Substitutions in a minibinder against a bacterial SDR family oxidoreductase

The target was a bacterial SDR family oxidoreductase: MIGFTRALALELAPQQITVNAICPGWVDTEMAEQGMRAGAAASDMTFEEFREGALGRVPIKRIIQPEEVADLVAFLASPAAAAITGQTYNICGGQSMD

The starting minibinder was: SPREEERRRRARREALRILRAIRERAADRPLPVIVGPADGEPLVYEGAPEPPRTLIVIRQPGADEERVRRAVRERAAEILRRRAQ

Predicted complex (target, then binder):
Amino acid sequence: MIGFTRALALELAPQQITVNAICPGWVDTEMAEQGMRAGAAASDMTFEEFREGALGRVPIKRIIQPEEVADLVAFLASPAAAAITGQTYNICGGQSMD
Amino acid sequence: SPREEERRRRARREALRILRAIRERAADRPLPVIVGPADGEPLVYEGAPEPPRTLIVIRQPGADEERVRRAVRERAAEILRRRAQ
Repeated sequence: MIGFTRALALELAPQQITVNAICPGWVDTEMAEQGMRAGAAASDMTFEEFREGALGRVPIKRIIQPEEVADLVAFLASPAAAAITGQTYNICGGQSMD
Repeated sequence: SPREEERRRRARREALRILRAIRERAADRPLPVIVGPADGEPLVYEGAPEPPRTLIVIRQPGADEERVRRAVRERAAEILRRRAQ
């Protein structure tokens, strides 16, 4: 995906069209919450205990909200980001830094 | 299989939550976004009908990269065709 994003960005740059990719980590949805509840029940833990353990790999110690992804999209689509193209952004609270 | 279908429905709901948040923030912008859900076909959000100046790909974990690439390439081709007119 990263190389594809770069190649497409080069192709569209003469038309002044930016191309960027966003790779979210876990996003706070009903689905993620249900998964944590199921994991807690299977491990005989409270939801809070399981959640704390699962977030141990996330430096900011929380999962990402859908609104945080949307805010990045809105910025990348704005005139302020017109020079940003061909980039891949991890929005994951530090879980991935590549 | 019923389990595969349920996974696709859940992945689609997650992608739609992200798209709803985008719509609330950028509804009046020409903002084509391709979301590659963990399972199933990519979703395409167009935004305003004006010619776009950006193309954004959101790749959820586990997304089928080839399906996402195909959807993105098709949308890029459409953008270029509209620019030529």

All structures and outcomes were computed from predicted complexes and their interfaces, and none was measured.

The first design carried R10F+R53E. In the binder, Arg10 of the first helix lay against target Met31, and loop residue Arg53 shared a backbone hydrogen bond with target Thr18. With these substitutions, predicted affinity fell below that of the starting design, which remained the parent. Phe10 touched target Met31 and Gln34, and Glu53 kept the backbone bond. The cost may have arisen elsewhere, as binder Leu31 and Ala76 lost their respective contacts with target Val73 and Leu12.

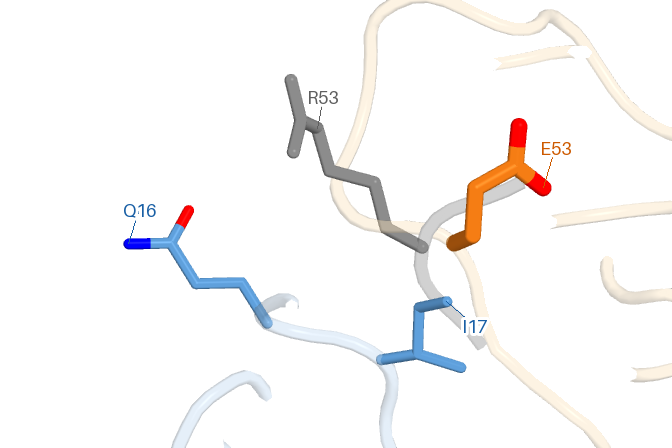
R53E is shown near target Gln16 and Ile17, with the old side chain gray, the new one orange and target residues blue. Dashes in these pictures mark polar contacts in a single prediction; the discussion ignores those that don't recur across predictions.

T54V+E65Q altered Thr54 in the binder's third strand, which hydrogen-bonded to target Thr18 and touched Ala77, and Glu65 in its second helix, which contacted target Met1 and bonded to its backbone. Predicted affinity was severely compromised. The binder could not be placed reliably. Valine lacks threonine's hydroxyl and glutamine lacks glutamate's charge, so either polar contact may have suffered.

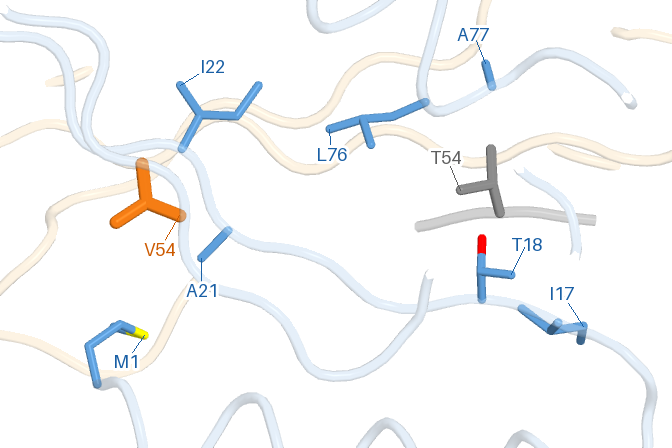
T54V is overlaid on the parent's pose, with target Met1, Ile17, Thr18, Ala21, Ile22, Leu76 and Ala77.

Next came I22R+P52D+R59T+L80Y. Binder Ile22 rested on target Ala70 and Val73, and binder Pro52 grazed target Ile17. Strand residue Arg59 met target Met1 and the backbone of target Ile22, while binder Leu80 touched target Gln15. Binding was expected to decrease sharply relative to the parent. No dependable arrangement emerged. A charge at binder position 22, facing a nonpolar patch, was one plausible cause.

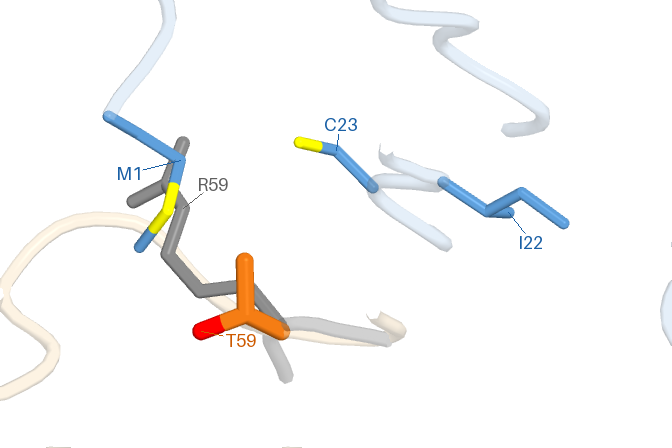
R59T is shown with target Met1, Ile22 and Cys23.

R29K+R59T paired the same strand substitution with a change at binder loop residue Arg29, which hydrogen-bonded to the backbone of target Ala74. The pair was expected to strengthen the complex, and this design became the parent. Lys29 lay against target Ala77, and Thr59 preserved the contacts with target Met1 and Ile22. Binder Arg17 and Ala26 also reached target Pro66 and Ala74, respectively. Neither substitution could be credited alone, but R59T now seemed unlikely to explain the previous loss.

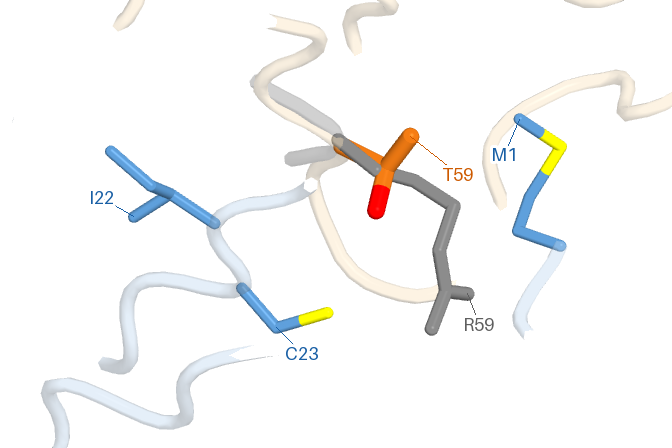
R59T appears beside target Met1, Ile22 and Cys23.

Q60L replaced a binder glutamine just beyond the third strand that had no consistent target contact. Through this substitution, modelled affinity rose, and Leu60 was carried forward. The leucine settled against target Pro24, whose nonpolar ring probably suited it better than an amide. In the first helix, binder Arg13 gained a salt bridge to target Glu30, and binder Glu14 gained a hydrogen bond to target Thr29 and contact with Met31.

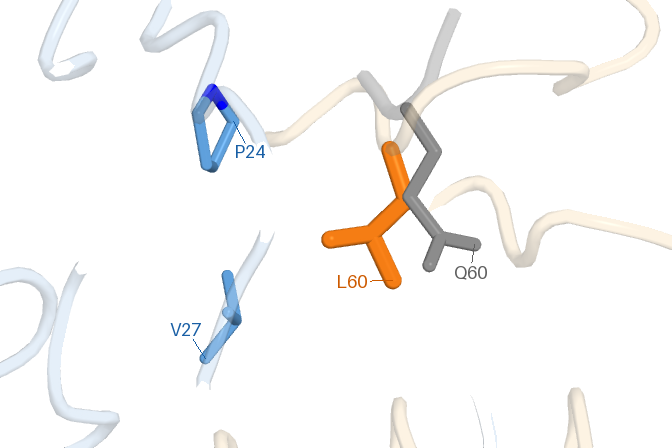
Q60L is shown with target Pro24 and Val27.

E14N+R25L changed that same Glu14 along with binder Arg25, which lay across target Glu67, Ala70 and Asp71 and formed a salt bridge with the last. Computed affinity was greatly reduced. The shorter Asn14 scarcely reached target Val27 and Thr29, while Leu25 touched target Ala70 and Asp71 with no charge to offer. Binder Arg13 also lost its salt bridge, suggesting that polar anchoring had weakened at both ends of the helix's contact face.

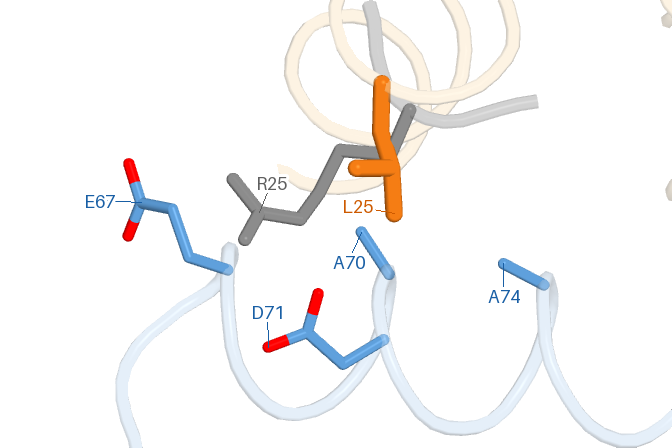
R25L is shown with target Glu67, Ala70, Asp71 and Ala74.

A11W+R25V+L55W+I58L again removed the salt-bridging Arg25. Of the other binder residues, Ala11 touched target Met31, Leu55 paired with the backbone of target Thr18 and Asn20, and Ile58 touched target Pro24. For this variant, binding was expected to drop far below the parent's. Its placement was uncertain, so crowding by the tryptophans and loss of the salt bridge remained only possible explanations.

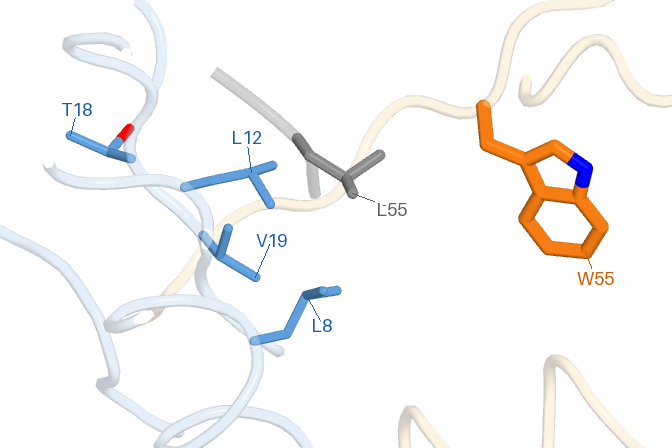
L55W is overlaid on the parent's pose, with target Leu8, Leu12, Thr18 and Val19.

A11G removed the methyl group with which binder Ala11 met target Met31. It was expected to leave the complex about as strong as before, and was not retained. Gly11 only brushed that methionine, while binder Ala21 and Lys29 picked up target Glu67 and Ser78, respectively. The methyl contact apparently mattered little or was compensated.

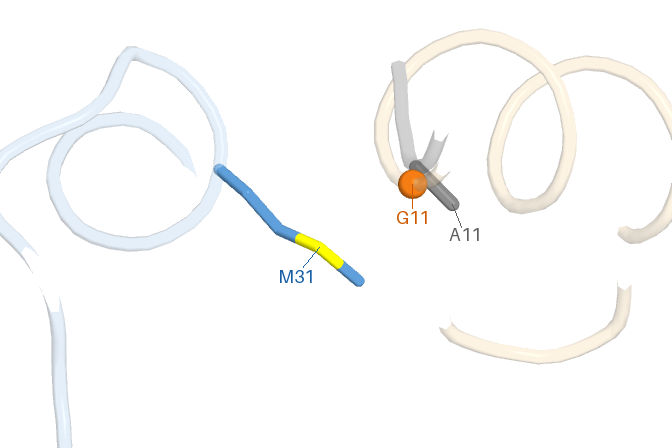
A11G is shown with target Met31.

P52L changed the binder loop proline that grazed target Ile17. With this modification, predicted affinity held roughly steady, and the parent was kept. Leu52 made only glancing contact with target Gln16 and Ile17, suggesting a position too peripheral for a larger nonpolar side chain to help.

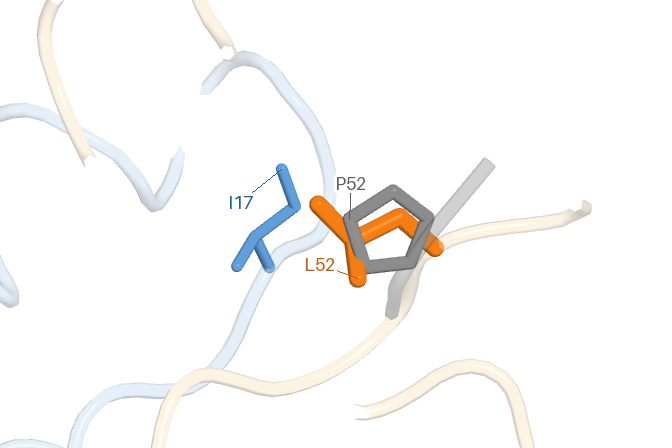
P52L is shown with target Ile17.

L60A+R69E+R73Q+R83Y shortened binder Leu60, which covered target Pro24, and replaced three arginines of the second helix. Arg69 touched target Met1 and Phe4, Arg73 touched target Phe4, and Arg83 touched target Ile17. Predicted affinity was compromised. The new helix residues kept those partners, but Ala60 no longer reached the proline, and the polar links from binder Arg13 and Glu14 disappeared. This reversed gains seen with Q60L, making L60A the likeliest contributor, although it was not tested alone.

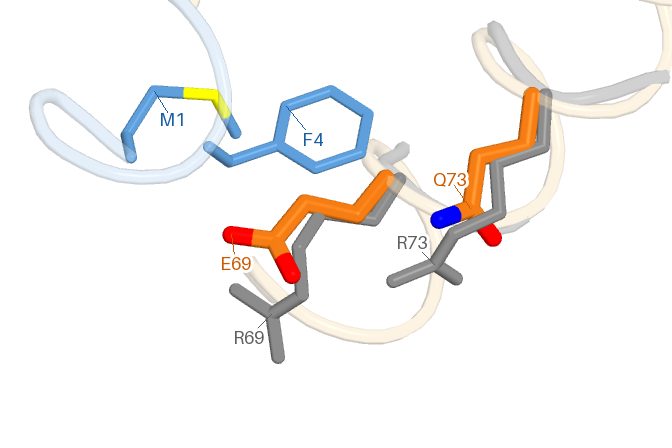
R69E+R73Q is shown with target Met1 and Phe4.

R13Y+I58A replaced binder Arg13, the salt-bridge partner of target Glu30, and binder Ile58, which rested on target Pro24. Binding was expected to decrease relative to the parent. Tyr13 hydrogen-bonded to target Glu30 and touched Thr29 and Met31, and binder Arg17 took over the salt bridge. However, binder Glu14 lost its hold on target Thr29 and Met31, and Ala58 merely skimmed target Ile22. These losses presumably outweighed the gains.

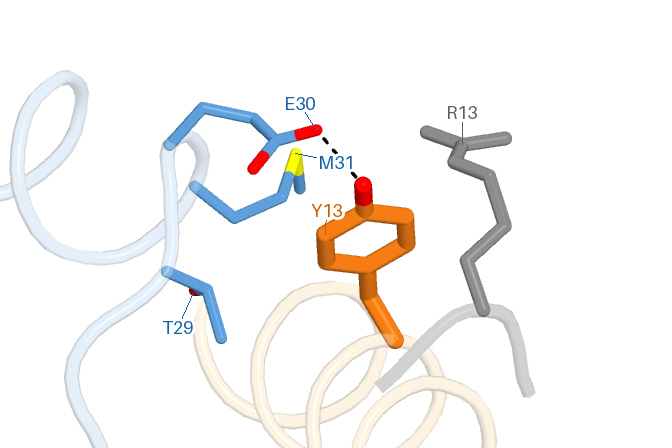
R13Y is shown with target Thr29, Glu30 and Met31.

E14Q exchanged binder Glu14, which bonded to target Thr29 and touched Met31, for a neutral residue of similar size. The substitution was expected to weaken the complex. Gln14 hardly contacted target Val27 and Thr29, and the neighboring binder Arg13 lost its salt bridge. This single change suggested that the carboxylate itself mattered, perhaps both as a hydrogen-bond acceptor and in positioning the arginine.

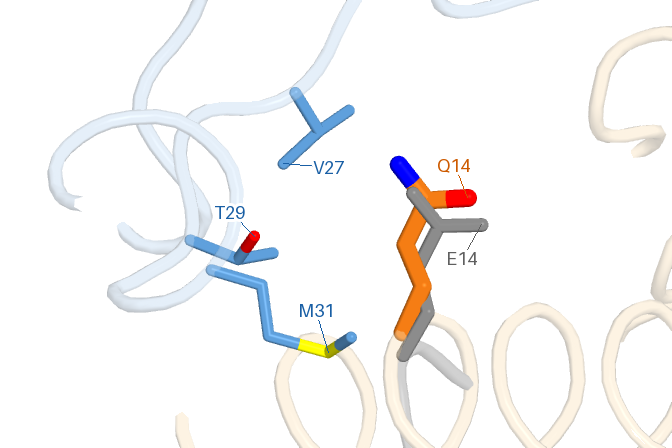
E14Q is shown with target Val27, Thr29 and Met31.

E14L+I58F+L60A+E65P altered binder Glu14 at target Thr29 and Met31, binder Ile58 and Leu60 at target Pro24, and binder Glu65 at target Met1. Through these changes, modelled affinity fell steeply. No reliable binding mode was found. The design combined removal of Glu14 and Leu60 with a bulky ring and a proline within a helix, any of which could have contributed.

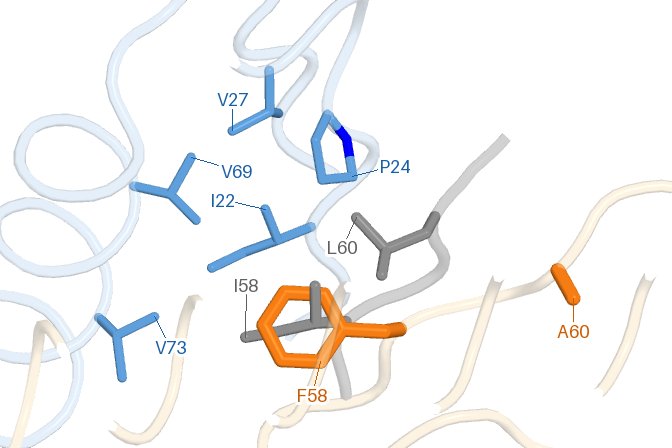
I58F+L60A is shown with target Ile22, Pro24, Val27, Val69 and Val73.

E14N+R53K+I58R+P61V also changed binder Glu14 and Ile58, the partners of target Thr29 and Pro24. Binder Arg53 paired with the backbone of target Thr18, and binder Pro61 lightly touched target Pro24 and Gly25. Computed affinity was heavily impaired. The complex was too uncertain for contacts to be assigned, but losing the carboxylate and placing a charge against the target proline were both plausible liabilities.

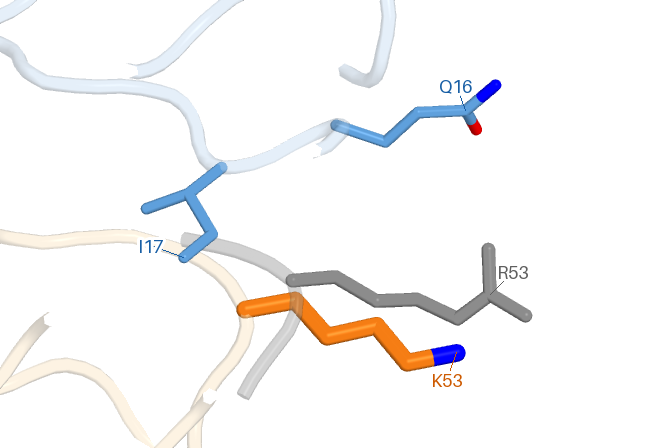
R53K is shown with target Gln16 and Ile17.

A26V+V57I+R69L+R73M spanned both helices and the third strand. Binder Ala26 had no consistent contact in the parent, and binder Val57 touched target Ala21 while pairing with the backbone of target Asn20 and Ile22. Binder Arg69 and Arg73 lay against target Phe4, the former also meeting Met1. Binding was expected to increase, and this design became the parent. Val26 reached target Ala74, Ile57 added target Phe4, and Leu69 and Met73 kept the arginines' partners. A more hydrophobic enclosure around the phenylalanine was a likely benefit, though no substitution was isolated.

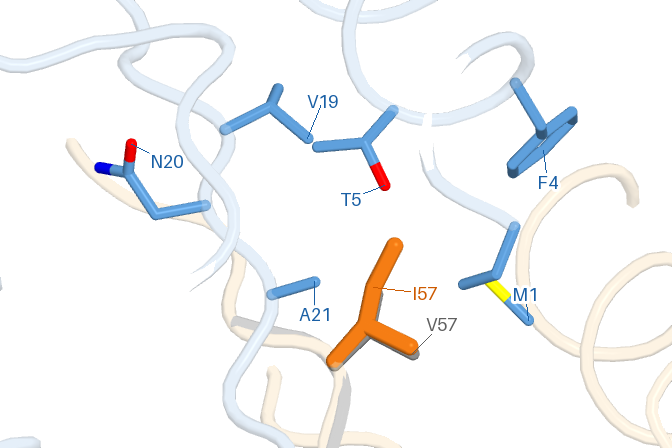
V57I is shown with target Met1, Phe4, Thr5, Val19, Asn20 and Ala21.

R7I+R13N removed two arginines from the binder's first helix: Arg7, which brushed target Met31, and Arg13, which paired with target Glu30. The changes were expected to weaken the complex. Ile7 remained marginal, Asn13 made no lasting contact, and binder Arg10 also lost touch with target Glu30. The missing salt bridge was the most probable cause.

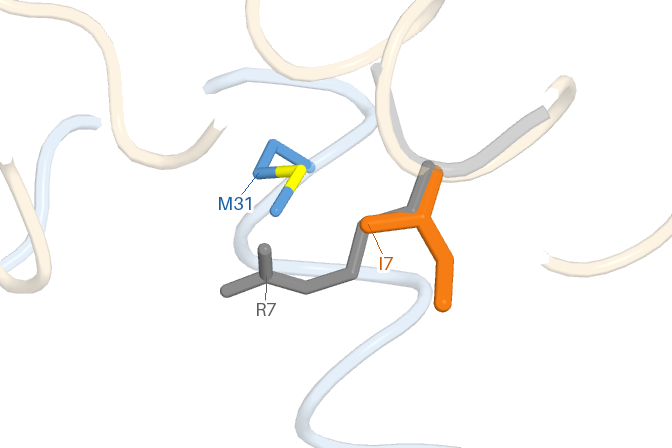
R7I is shown with target Met31.

The best design overall carried A26V+R29K+V57I+R59T+Q60L+R69L+R73M and was predicted to bind far better than the start. Its sequence was: SPREEERRRRARREALRILRAIRERVADKPLPVIVGPADGEPLVYEGAPEPPRTLIIITLPGADEERVLRAVMERAAEILRRRAQ

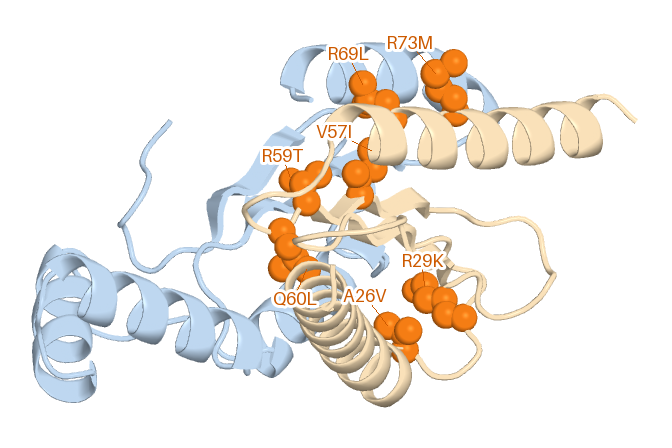
The final complex is shown with the target pale blue, the binder pale orange and side chains differing from the start as orange spheres.

The predictions favored a binder whose residues 53 to 59 paired by backbone hydrogen bonds with target Thr18, Asn20 and Ile22, supported by nonpolar side chains of moderate size. Binder Ile58 and Leu60 covered target Pro24, while binder Ile57, Leu69, Val72 and Met73 surrounded target Phe4. Binder Ile18, Ile22, Val26 and Ile56 lined the target helix from Pro66 to Leu76. The favored polar contacts were salt bridges from binder Arg13 and Arg25 to target Glu30 and Asp71, respectively, and hydrogen bonds from binder Glu14 and Thr54 to target Thr29 and Thr18.

Single substitutions gave the clearest support for glutamate at binder position 14 and leucine at 60, whereas glycine at 11 and leucine at 52 made little difference. The other preferences rested on combined changes. Within that limit, the predictions favored keeping the polar anchors and avoiding shortened side chains at 58 and 60, charges at the nonpolar positions 22 and 58, bulky aromatics in the pairing strand, and proline at 65.